Designing a minibinder for an AMMECR1 domain protein

The target is an AMMECR1 domain-containing protein from an Atribacteria bacterium. Its site consists mostly of strands and loops, with both nonpolar and charged side chains.

Target sequence: MKAKEESAYVRLARETVENYIKHGKIITPPLGLPEEMTNQKAGAFVSIKKFGNLRGCIGTFMPTQENIAQEIIKNAISAAVDDPRFSPVTVSELGDLIIFSSLF

Starting minibinder, 82 residues: DNELYELVKRAAEKAFDKVKKIEVLAEKDGWLFIYAEVELDGKDIELDFALKGLKLSVSELKNNDDKIVERVFKAFAEVYKQ

A model of the two together, with the target as the first chain:
């Protein structure tokens, strides 16, 4: 059970980064997410790596969005383009990224 | 920001066995940048933090270890809630 929810976190974060970088689109939570992701609040982080090196990591240690899915969506975009330590992720990098996400 | 520095200190003390050093590196564009040296299970760990409001960026410098990053975020959540 818990492993599927962690996998759903990573899948949502990856989909978010890809849509934002490719199309400038902020997705809404897709259908079929575990119910908790749309009816509970939590802090979340998204970590992006490229070839074993950190490429971006942003989290919120308190919930700031309506639900977990929206928290992950917001933080995935921030990790990709708003981490003050890194330049924004580019389209050409997407195939090389390893994305992780977890809750608090 | 003294409040954010104290959050880093409290979170590090919660997450790790020892806190050897916490150093404010810079403050820029509302972000506070902090370097820390800590110890967990006999291993030395170097961390970079960037904080702005409730946003936290954490790097584990030697290994980019997501488990260490996750540990730090959990500690922040716990100490912030008190």
């Amino acid at each position: 059970m818990k492993a599927k929810e962690e996998s759903a976190y990573v899948r949502l974060a990856r989909e978010t980064v890809e849509n934002y970088i490719k199309h400038g689109k902020i997705i809404t939570p897709p259908l079929g997410l575990p119910e908790e992701m749309t009816n509970q609040k939590a802090g979340a982080f998204v970590s992006i790596k490229k070839f074993g090196n950190l490429r971006g990591c942003i989290g919120t240690f308190m919930p700031t969005q309506e639900n977990i899915a929206q928290e992950i969506i917001k933080n995935a975009i921030s990790a990709a383009v708003d981490d003050p330590r890194f330049s924004p992720v580019t389209v050409s990098e997407l195939g090389d990224l390893i994305i992780f996400s977890s809750l608090f | 920001d003294n409040e954010l520095y104290e959050l880093v200190k409290r979170a590090a003390e919660k997450a790790f066995d020892k806190v050897k050093k916490i150093e404010v590196l810079a403050e820029k564009d509302g972000w506070l940048f902090i370097y820390a040296e800590v110890e967990l299970d006999g291993k030395d760990i170097e961390l970079d933090f960037a904080l702005k409001g409730l946003k936290l960026s954490v790097s584990e410098l030697k290994n980019n270890d997501d488990k260490i990053v996750e540990r730090v975020f959990k500690a922040f959540a716990e100490v912030y809630k008190q």

All structures and binding effects here are computed predictions, not laboratory measurements.

At the start, the binder's fourth strand pairs with the target backbone at G59, and its second helix lies across target F45, F61 and M62. Each mutant is built on the best design so far, the baseline, and compared with it.

Introduced into the binder, L56->S and V58->Y give a predicted affinity that is severely compromised. In the fourth strand, L56 makes the backbone hydrogen bond to target G59 and rests against F61, while V58 grazes target L54 and C57. The mutant cannot be placed reliably, so lost nonpolar packing and crowding by tyrosine are only possible causes.

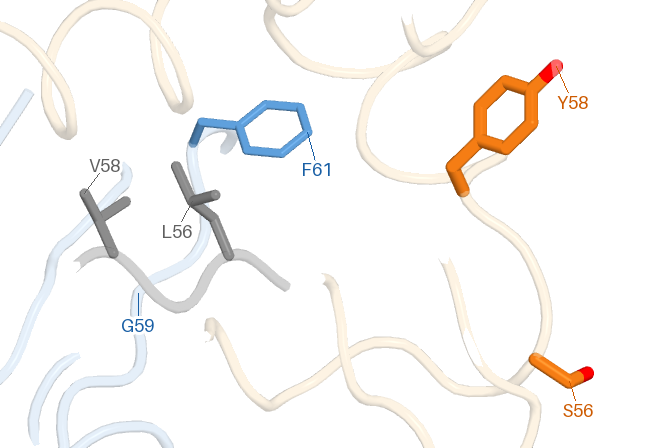
L56->S and V58->Y overlaid on the baseline pose near target G59 and F61, with old side chains gray, new ones orange and target residues blue. Throughout, dashed lines are the polar contacts of just the one model drawn; only those that persist from model to model count as bonds in the text.

The pair D48->Q and D65->T greatly weakens predicted affinity. D48, in the third strand, lightly touches target R85, and D65, in a loop, does the same with target K49. Removing negative charges near these basic residues may cost attraction, but there is no trustworthy pose to check.

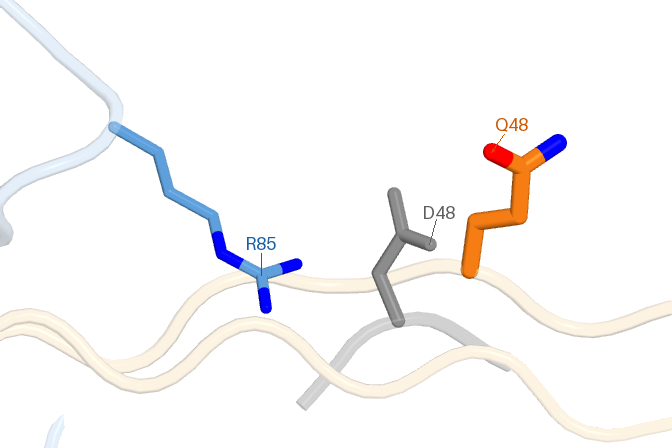
D48->Q overlaid on the baseline pose beside target R85.

For engagement of the target, the modelled outcome of F73->P is a loss. From the second helix, F73 covers target F45, G59 and F104. Proline keeps both phenylalanines but misses G59, and binder D66 loses its hold on target S47 and F100. Proline's small size and tendency to distort helices could both contribute.

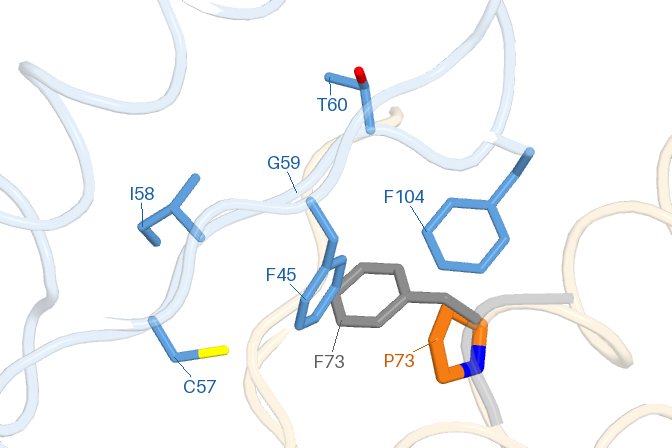
F73->P among target F45, G59 and F104.

Once G53->N and F76->Y are made, the predicted interaction is undermined. Loop position 53 still skims target F61, and helix position 76 still packs against it. Elsewhere, binder L7 leaves target F61 and binder K81 leaves target M62. The local contacts do not reveal which mutation matters.

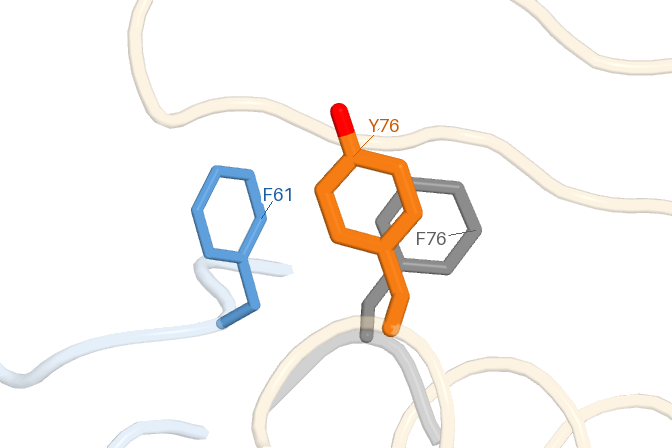
F76->Y beside target F61.

Combining F73->L with F76->L likely disfavors complex formation, according to the prediction. In the second helix, L73 reaches target F45 and F104 but not G59, and L76 only brushes target F61. Leucine is still nonpolar, which suggests that ring size or shape matters at one or both positions.

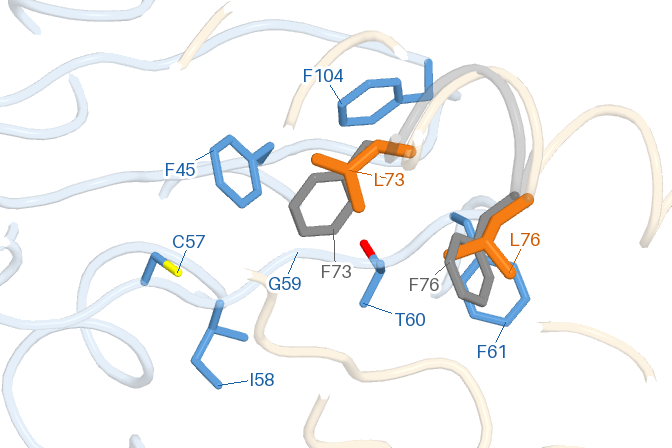
F73->L and F76->L with target F45, G59, F61 and F104.

With F49->E and A50->D in the binder, computed affinity falls sharply. These third-strand residues contribute little directly: F49 has no persistent target contact, and A50 just reaches target P84. No dependable complex emerges. Two new charges might disturb the binder's own fold, though that is conjecture.

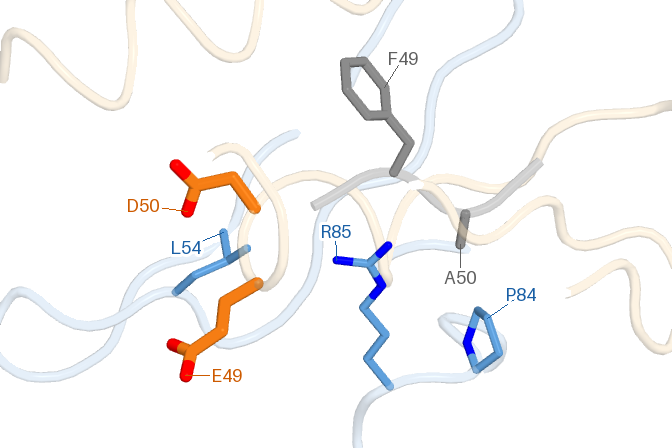
F49->E and A50->D overlaid on the baseline pose near target L54, P84 and R85.

Together, F33->I and K55->T improve predicted affinity. Position 33, in the second strand, gives up its packing against target P84. Position 55, in the fourth, keeps light contact with target G59 and T60 and now also grazes I58 and F61. Binder L51 gains target F61, and binder L54 gains target T64. Threonine's preference for strands may help, though neither mutation is tested alone. Both enter the baseline.

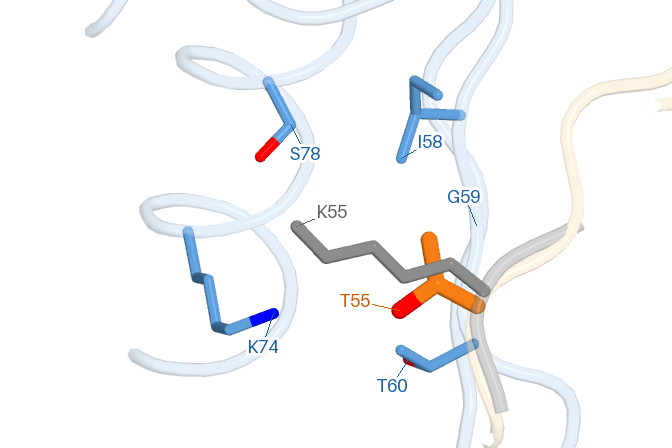
K55->T with target I58, G59, T60, K74 and S78.

The computed outcome of D66->Q and K74->R, both in the second helix, is a large loss of engagement. Q66 keeps the hydrogen bond to target S47 and meets F45, but loses aspartate's salt bridge to K49 and packing against F100. Position 74 touches target F104 either way. The lost negative charge is a plausible cause, though this pair cannot establish it.

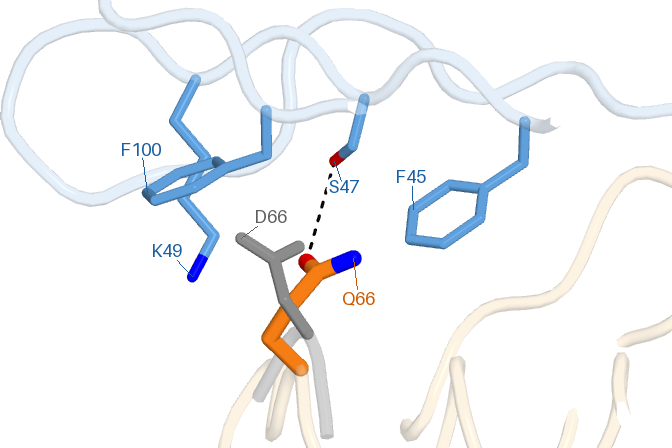
D66->Q among target F45, S47, K49 and F100.

Once S59->G is made, the modelled interaction is strengthened. This fourth-strand serine packs against target L54 and hydrogen-bonds to R85, whereas glycine hardly reaches either. The contacts do not explain the gain, although extra backbone freedom might. G59 joins the baseline.

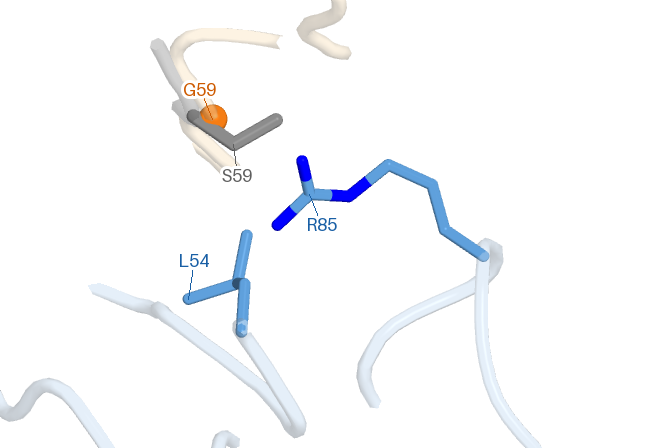
S59->G near target L54 and R85.

T55->L with F73->V is expected to strongly disfavor complex formation. In the baseline, T55 now rests against target I58, and F73 covers target F45, G59 and F104. Neither replacement holds a lasting contact, and binder L54 loses its backbone hydrogen bond to target F61. Valine, short and poorly suited to helices, may be an inadequate substitute for the ring.

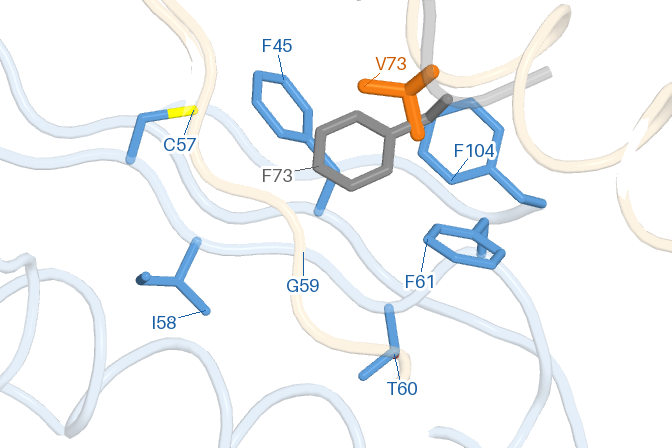
F73->V with target F45, G59, F61 and F104.

Introduced together, E70->S and Y80->F leave predicted affinity roughly conserved. In the second helix, position 70 still meets target F45, and position 80 still lies against target F61 and M62, suggesting that the tyrosine hydroxyl is dispensable. Neither mutation is carried forward.

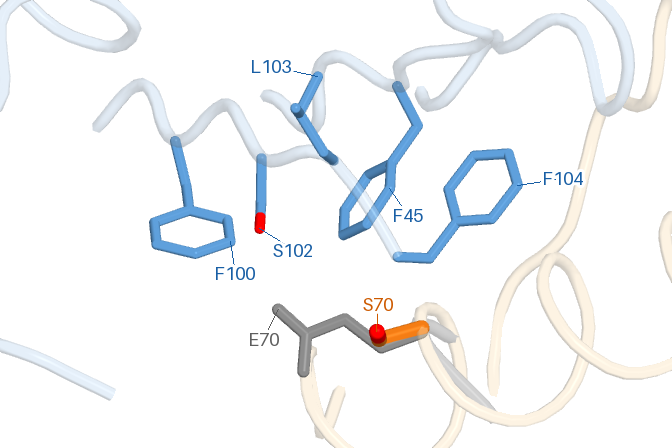
E70->S near target F45, S102 and F104.

On its own, K74->R leaves predicted affinity about as it is. Lysine and arginine both just skim target F104, and the baseline stays. This points to D66->Q as the likelier cause of the earlier large loss, although the baseline has since changed at position 59.

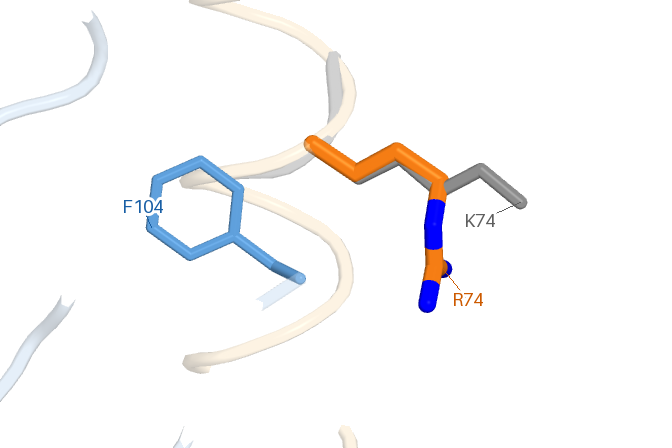
K74->R beside target F104.

The predicted outcome of T55->S and E70->V is a loss of engagement. S55 lacks threonine's methyl group and no longer packs against target I58, while V70 retains the contact with target F45. That hints at a role for the branched side chain at 55, but valine in the helix could also cost something.

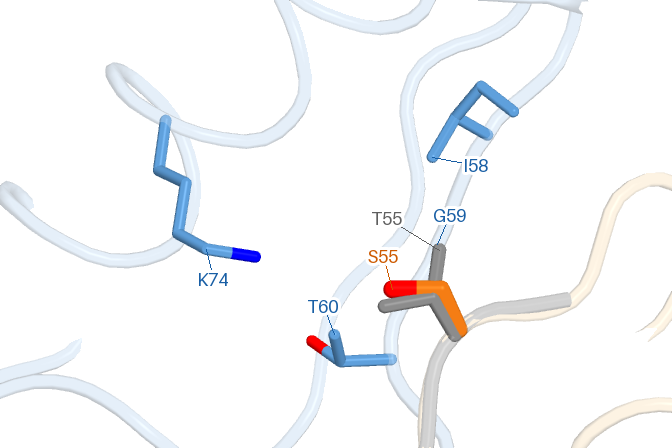
T55->S with target I58, G59, T60 and K74.

Once D65->Y and K81->T are made, the computed interaction is badly undermined. Loop residue D65 has no stable target contact in this baseline, while K81, near the end of the second helix, leans on target M62. The mutant's placement is too uncertain to show whether the bulkier loop or the shorter side chain at 81 is responsible.

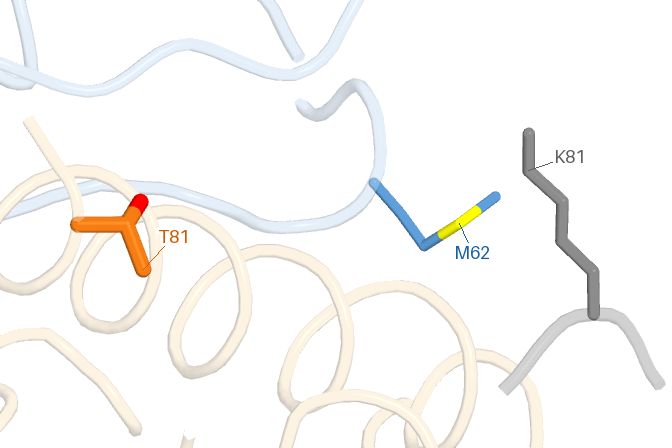
K81->T overlaid on the baseline pose beside target M62.

I33->F with N64->Q is predicted to favor complex formation. Where isoleucine only grazes target P84, the restored phenylalanine packs against P84 and R85. Loop residue Q64 keeps asparagine's backbone hydrogen bond to target K49 and its packing against target K49 and L54. Broader coverage by the ring may explain the gain, which comes even though binder D66 loses its salt bridge. Both mutations enter the baseline.

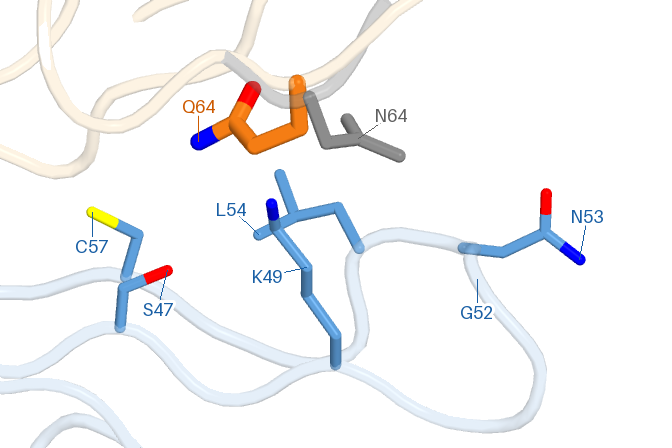
N64->Q near target K49, G52 and L54.

Introduced into this baseline, E70->D gives a lower predicted affinity. Glutamate reaches target F45 and F104, while the shorter aspartate keeps only F45. Binder L56 and F73 also lose target F61, although binder D66 regains its salt bridge. With charge unchanged and serine tolerated in an earlier pair, aspartate's poor fit to helices may matter as well as reach.

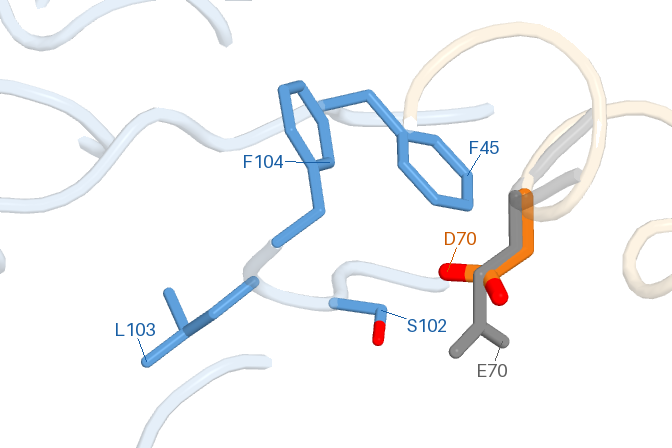
E70->D with target F45, S102, L103 and F104.

The best design overall carries K55->T, S59->G and N64->Q, with F33 back as it began. It is predicted to bind far better than the start, and its interface is modelled with confidence.

Final sequence: DNELYELVKRAAEKAFDKVKKIEVLAEKDGWLFIYAEVELDGKDIELDFALKGLTLSVGELKNQDDKIVERVFKAFAEVYKQ

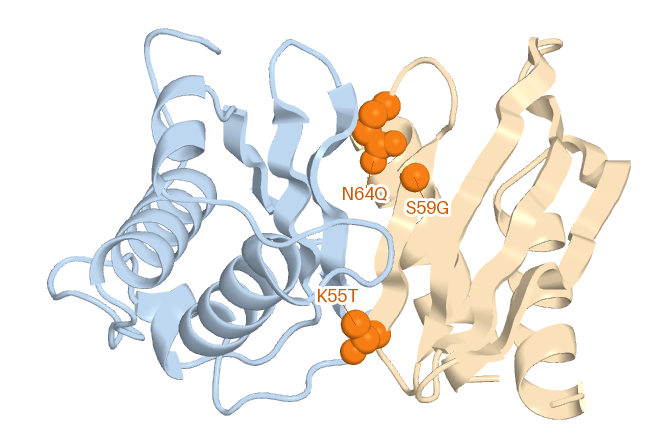
The final complex, with the target pale blue, the binder pale orange and side chains that differ from the start as orange spheres.

The predictions favor a binder that pairs backbones with this target and covers its exposed phenylalanines. Binder L54, L56 and V58 hydrogen-bond to the backbone of target F61, G59 and C57, respectively, and the favored strand has threonine at 55 and glycine at 59. On the helix, phenylalanine at 73 spans target F45, F61 and F104, while rings at 76 and 80 cover target F61 and M62. Every mutant that replaces F73 fares worse.

Around that core, the predictions favor aspartate at binder 66 facing target S47, glutamate over aspartate at 70, and the combination of F33 against target P84 with Q64 against target K49. They argue against smaller side chains at 73 and, on the evidence of paired mutations only, against disturbing L56 and V58, removing the aspartates at 48 and 65, or placing acidic residues at 49 and 50.